# Side-chain requirements of a minibinder against a bacterial endonuclease

The target was a bacterial endonuclease, an enzyme that cuts within nucleic acid chains.

Target sequence: MNKGYVYFLTNYRRTPIYIGVTNNIHSRVWKHKLGEGSLFTSKYKLTILIYAEEYDTISDAIAREKQLKNWHKQWKWNLVKQNNPTLEDWYDTLRGW

Its binding site comprised an exposed strand and the flanking helices and loops, against which lay a 66-residue minibinder.

Starting binder sequence: QPTLYFDLPASARGSPAALRAILAAAREARARGEANQITISFGDDDDERESLYIDIDDFLEMLEEQ

Predicted complex (target, then binder):
């Protein structure tokens, strides 16, 4: 089963939303936490997983990310806060994914 | 509100030249009042994609703290 995931990262100040798509969310977020994700995520410490969605395929996750790209920033934050109102790091919960 | 968009190949993900170009465009757009948000996307449609969504002032502040 090649599930697809959309995941949202932010920094300690909860200033930006970083959205990625992957077929291996645990490994990918771990790489971000090690500073091995990308120049932006490593340099600007975008390591806090605040939201995620699972889809049956990576193509479905990509389609979702393209939808989210068109949303107003406040709508992205509202989606996150409806599911994670304290903006806590969900990384440890990925074990049940 | 207008968003400044950058769609870049995965190879640009670690490029200082790409970062400098994005920074220059962001500063120009901010000075003109033409955008208040930035979206920077990396990757292809067939595997992993990544996008940063941030207010332009917050983006510039992040770069200045480095």
């Amino acid at each position: 089963m090649n599930k697809g995931y959309v995941y949202f990262l932010t920094n300690y100040r909860r200033t930006p939303i970083y959205i990625g798509v992957t077929n291996n969310i645990h490994s990918r977020v771990w790489k971000h936490k090690l500073g091995e994700g990308s120049l932006f995520t490593s340099k600007y410490k975008l390591t806090i997983l605040i939201y995620a969605e699972e889809y049956d395929t990576i193509s479905d996750a990509i389609a979702r990310e393209k939808q989210l790209k068109n949303w107003h920033k406040q709508w992205k934050w509202n989606l996150v806060k409806q599911n994670n109102p304290t903006l806590e790091d969900w990384y440890d919960t990925l074990r049940g994914w | 509100q207008p968003t400044l968009y950058f769609d870049l190949p995965a190879s640009a993900r670690g490029s200082p030249a790409a970062l400098r170009a994005i920074l220059a465009a962001a500063r120009e757009a901010r000075a003109r009042g033409e955008a208040n948000q930035i979206t920077i996307s990396f990757g292809d449609d067939d595997d992993e994609r990544e996008s940063l969504y941030i207010d332009i002032d917050d983006f510039l502040e992040m770069l200045e703290e480095q």

Binder strand 3 paired backbone to backbone with target I17, I19 and V21. On one side, the target offered nonpolar surface around F40 and Y44; on the other, charged residues including E65, K69 and K73. All structures and binding changes were computational predictions, not measurements. Each candidate was a mutation of the working design, the best binder up to that point.

## The flanks of the site

The first candidate carried Y5K in strand 1, where the tyrosine only grazed target K69. Should the binder carry this lysine, the prediction ran, its affinity would hold steady. The new side chain found no stable partner, which suggested that the position contributed little, and the tyrosine stayed.

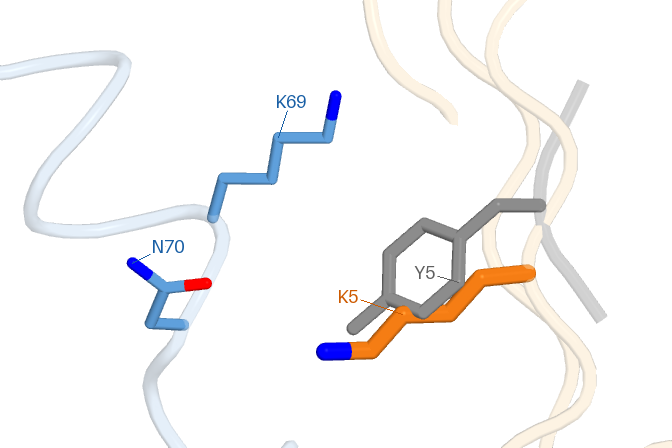
Y5K beside target K69 and N70, with the old side chain gray, the new one orange and target residues blue, as in every close-up. These views use one predicted model apiece and draw its polar contacts as dashes; the text goes by what most predictions agree on, which may be fewer bonds.

G14N replaced a helix 1 glycine that lay at the limit of contact with target L39. The variant was predicted to bind better and became the working design. The asparagine hydrogen-bonded to the L39 backbone, and neighbouring binder R13 gained a backbone bond to the same residue, although binder E48 lost its salt bridge to target R28. The amide probably helped anchor helix 1 by satisfying an exposed backbone group.

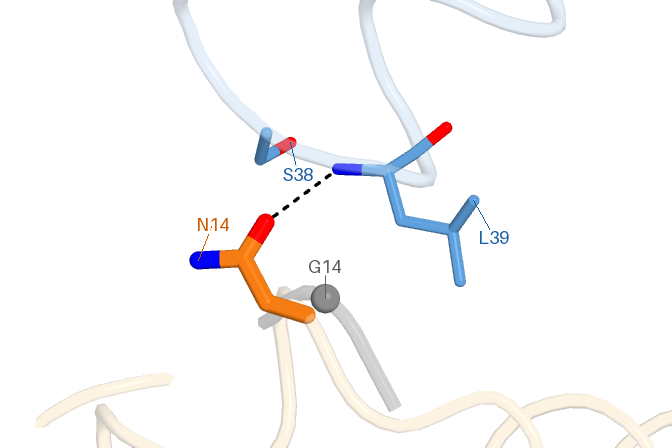
G14N next to target S38 and L39.

## The paired strand

In strand 3, L52W exchanged a leucine resting against target Y18 for tryptophan. With this mutation, the binder was expected to grip the target less well, and it was set aside. The indole reached target F40, T41, Y44 and L46 as well as Y18. The wider contact did not explain the loss, but so large a ring may have been hard to accommodate beside the paired strands.

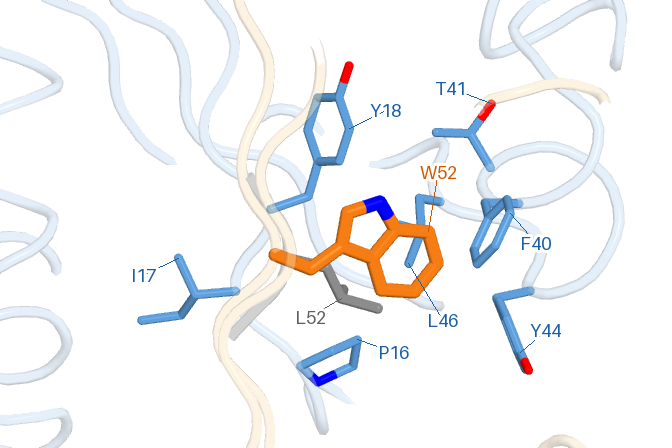
L52W among target Y18, F40, T41, Y44 and L46.

S51I altered the adjacent serine, which hydrogen-bonded to target E65 and paired through its backbone with target I19. The variant's computed affinity was lower than that of the working design. Isoleucine lay against E65, but these hydrogen bonds were gone, as were the links from binder D7 and S41 to target K69. A larger, nonpolar group was probably a poor neighbour for the glutamate.

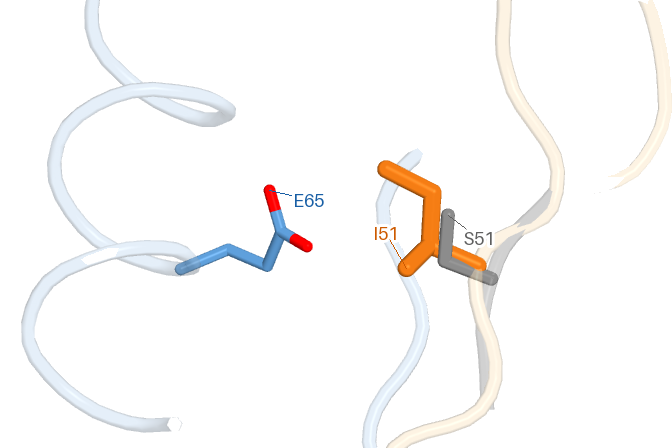
S51I beside target E65, with the old binder superimposed on the new pose.

L52G removed the leucine side chain that met target Y18. Once it was made, the modelled interaction was undermined. Glycine made only glancing contact with target Y18 and I19, and binder Y53 lost its nonpolar contact with target I17. Glycine likely left a gap and made the strand more flexible, so leucine was retained.

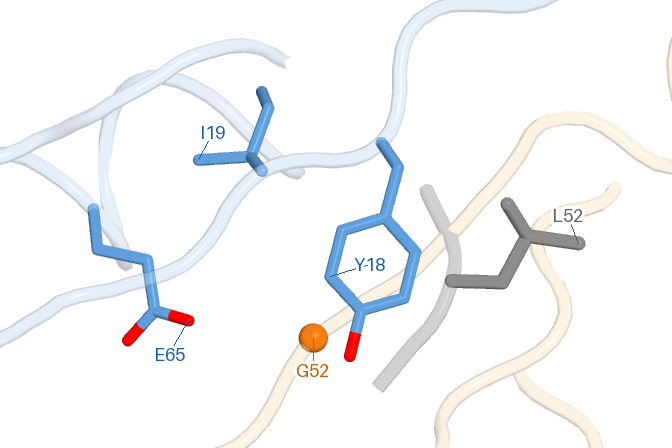
L52G near target Y18, I19 and E65, with the old binder superimposed on the new pose.

Y53E changed a tyrosine that lay against target I17, I19, K69 and K76 and hydrogen-bonded to target E65. Were the binder to carry glutamate here, its affinity was predicted to fall. The new residue kept the backbone bond to I17, touched target K73 and formed a salt bridge with K76. An ion pair apparently could not replace the ring's coverage of the isoleucines, and the mutation was discarded.

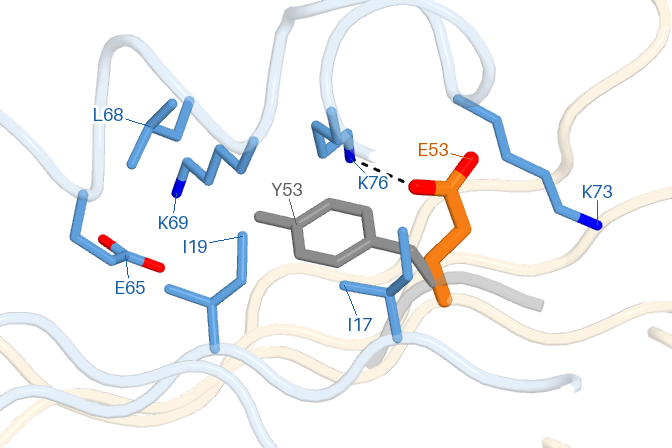
Y53E among target I17, I19, E65, K69, K73 and K76.

## The polar rim

D44R reversed the charge of a binder loop residue in marginal contact with target K66. The variant brought neither gain nor loss in predicted binding and was not adopted. Arginine made no lasting contact, and the salt bridge between binder D7 and target K69 disappeared without evident cost. This loop position probably faced mostly solvent.

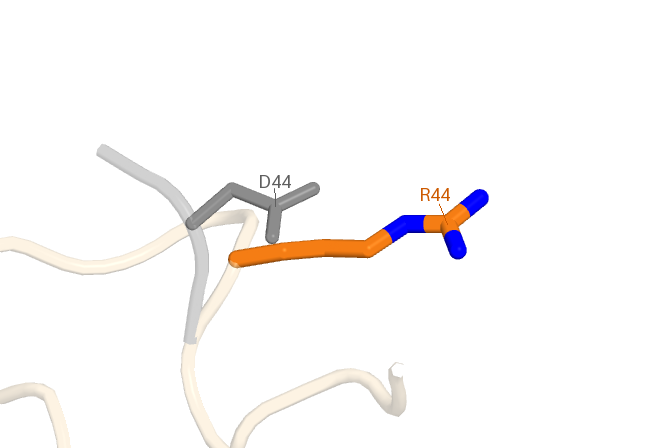
D44R in a binder loop, with no target residue near enough to draw.

In helix 3, E61D shortened a glutamate that formed a salt bridge with target R13. With aspartate, the modelled binder gripped the target about as well as before, and the working design stood. The shorter side chain lost the bridge, implying that it had been worth little, as is common for ion pairs exposed to water.

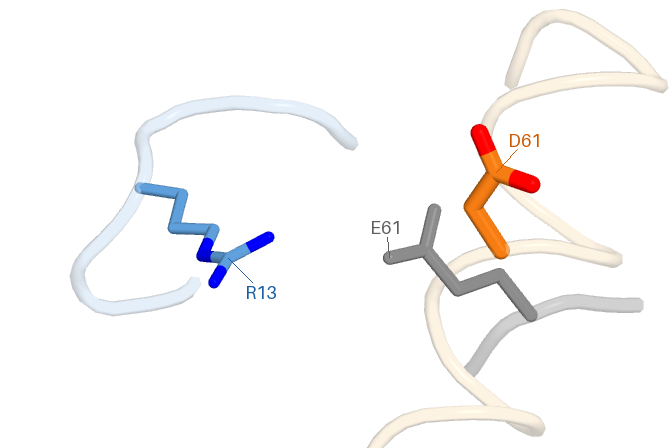
E61D opposite target R13.

N14V replaced the asparagine that hydrogen-bonded to the backbone of target L39. Compared with the working design, the variant had lower predicted affinity. Valine merely brushed target S38 and L39. Since neither valine nor glycine can make a side-chain hydrogen bond, the result supported that bond as the source of asparagine's advantage.

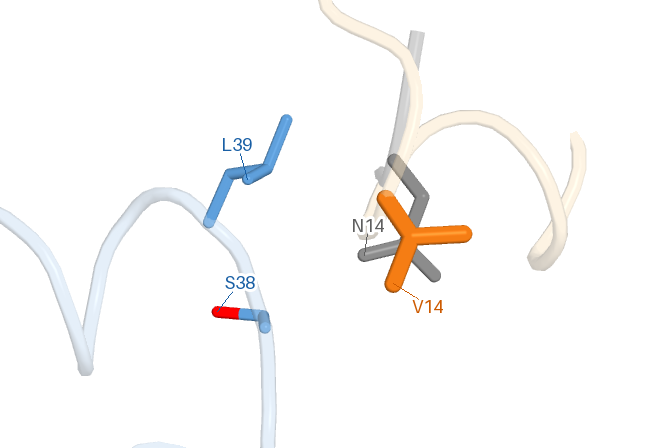
N14V next to target S38 and L39.

## Around the aromatic patch

M62I substituted a helix 3 methionine that leaned on target Y44. Once isoleucine was in place, the computed interaction weakened, and methionine was kept. Contact with Y44 persisted, and binder Q66 even gained a hydrogen bond to target K43, so the contacts did not account for the result. A β-branched residue may have suited the helix less well.

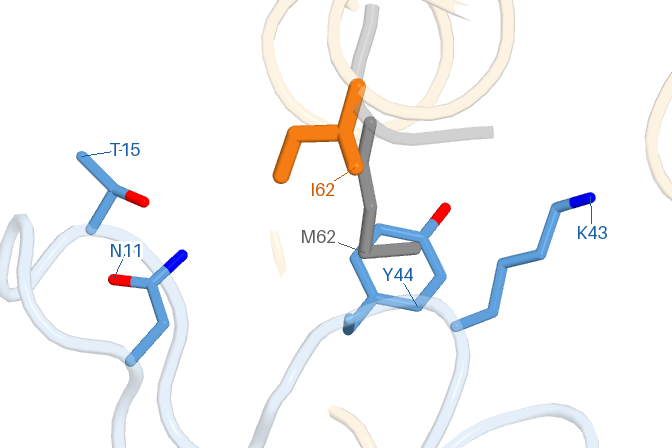
M62I near target N11, T15, K43 and Y44.

L52F put phenylalanine in place of the leucine adjoining target Y18. Should the binder carry it, affinity was expected to drop. The ring met target P16, Y18, F40 and L46, but as with tryptophan, broader contact brought no benefit. Both aromatics and glycine had fared worse than leucine, suggesting that the space favored a medium-sized aliphatic side chain.

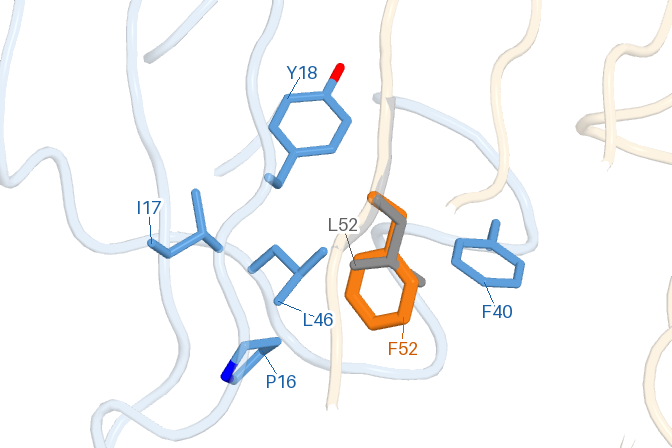
L52F among target P16, I17, Y18, F40 and L46.

R13M changed the helix 1 arginine, which touched target S38, shared a backbone hydrogen bond with target L39 and sat near the like charge of target R28. The variant offered no predicted gain or loss, and arginine remained. Methionine removed the charge opposition while preserving the other contacts, so the position seemed to act mainly through its backbone.

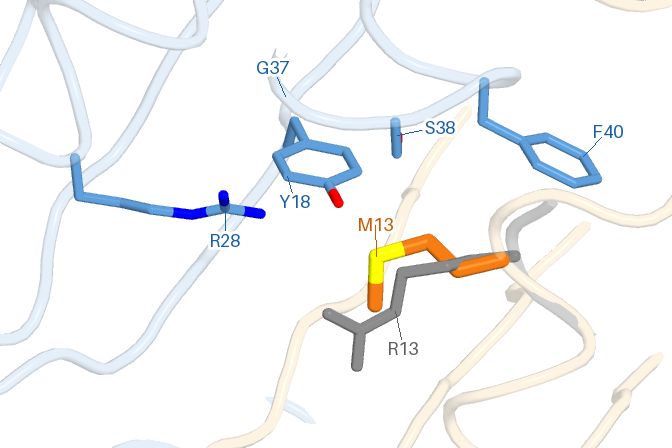
Binder R13M near target Y18, R28, S38 and F40.

L63M replaced a helix 3 leucine in contact with target K43. With methionine, the binder was predicted to grip the target far better, and this candidate became the working design. The new side chain settled against target Y44. Elsewhere, binder N14, L52 and Y53 gained contact with target S38, F40 and K73, respectively, while the losses included the hydrogen bond from binder S51 to target E65. The flexible thioether may have fitted the aromatic ring better and let the wider interface adjust.

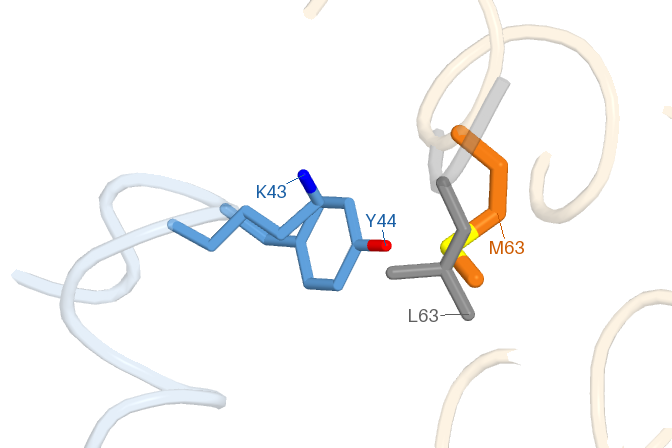
L63M beside target K43 and Y44.

## The strand's centre and helix 2

S51I was then made in this working design, where the serine retained only its backbone pairing with target I19. The variant's computed affinity was far lower. This time the pairing survived, with isoleucine against target E65, but binder E50 lost its hydrogen bond to target Y7 and binder N14 its contact with target S38. Bulk beside E65 thus seemed a likelier common cause than lost hydrogen bonds at position 51.

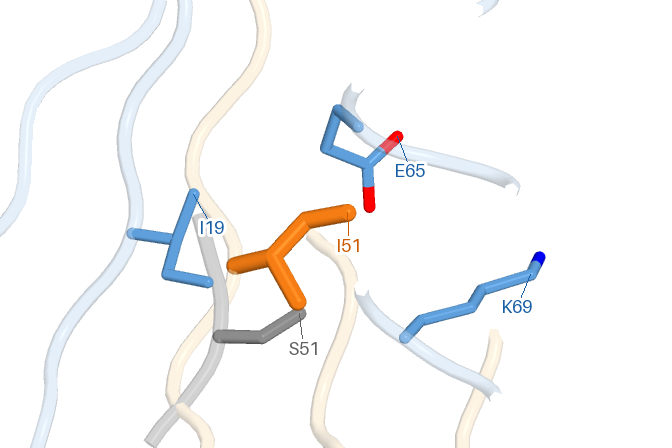
S51I beside target I19, E65 and K69.

In helix 2, L19V trimmed a leucine that nestled against target L39 and F40. Once it was made, the predicted interaction was preserved at about the level of the working design, which was left unchanged. Valine only skimmed target F40 and Y44, and binder P16 and I40 lost contact with target L39 and F40, respectively. Why these losses cost so little was unclear.

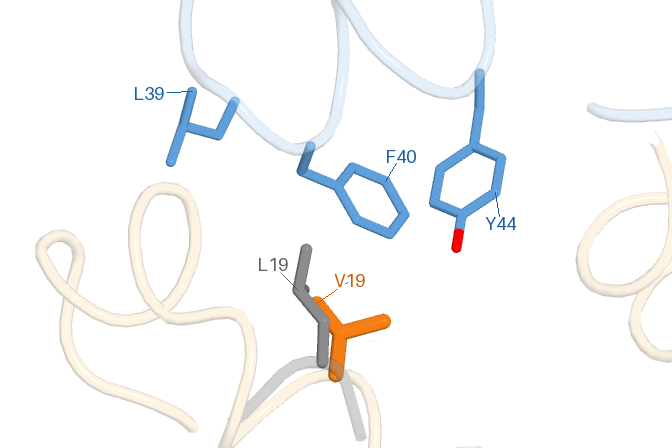
L19V near target L39, F40 and Y44.

S51Y introduced tyrosine at the serine paired with target I19. The variant was predicted to bind far worse and was dropped. The backbone bond held and the ring lay against target E65, but binder R13 lost its backbone bond to target F40 and binder N14 its contact with target S38. As with isoleucine, a large side chain here probably disturbed the seating of the binder.

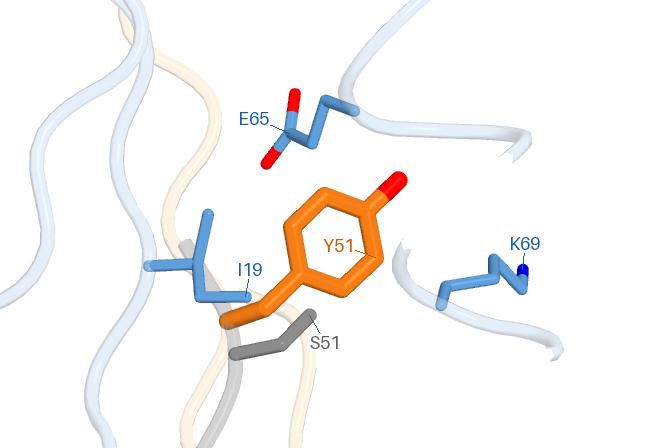
S51Y beside target I19, E65 and K69.

## The interface as a whole

The best design combined G14N and L63M. Its interface was modelled with confidence, and it was predicted to bind far better than the starting binder.

Final binder sequence: QPTLYFDLPASARNSPAALRAILAAAREARARGEANQITISFGDDDDERESLYIDIDDFLEMMEEQ

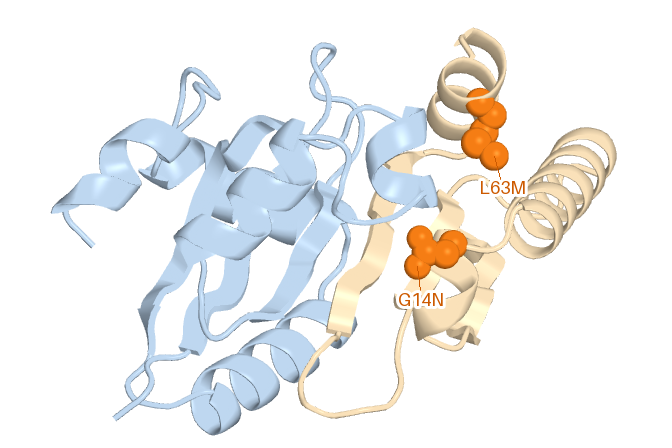
The final complex, with the target pale blue, the binder pale orange and the G14N and L63M side chains as orange spheres.

The predictions favored a binder whose strand paired with target V21, I19 and I17 through positions 49, 51 and 53. Along it, they preferred a small serine at 51 beside target E65, a medium-sized leucine at 52 against target Y18 and F40, and an aromatic tyrosine at 53 over target I17 and I19. Beyond the strand, they favored a hydrogen-bonding asparagine at binder position 14 for the backbone of target L39, and flexible methionines at binder positions 62 and 63 against target Y44.

The changes to avoid, by the same predictions, were bulk at binder position 51, aromatics or glycine at 52, glutamate at 53, valine or glycine at 14, and isoleucine at 62. The mutations tried at binder positions 5, 13, 19, 44 and 61 made little difference. Overall, modelled binding appeared to depend more on side chains of suitable size and shape than on broader contact or peripheral charge.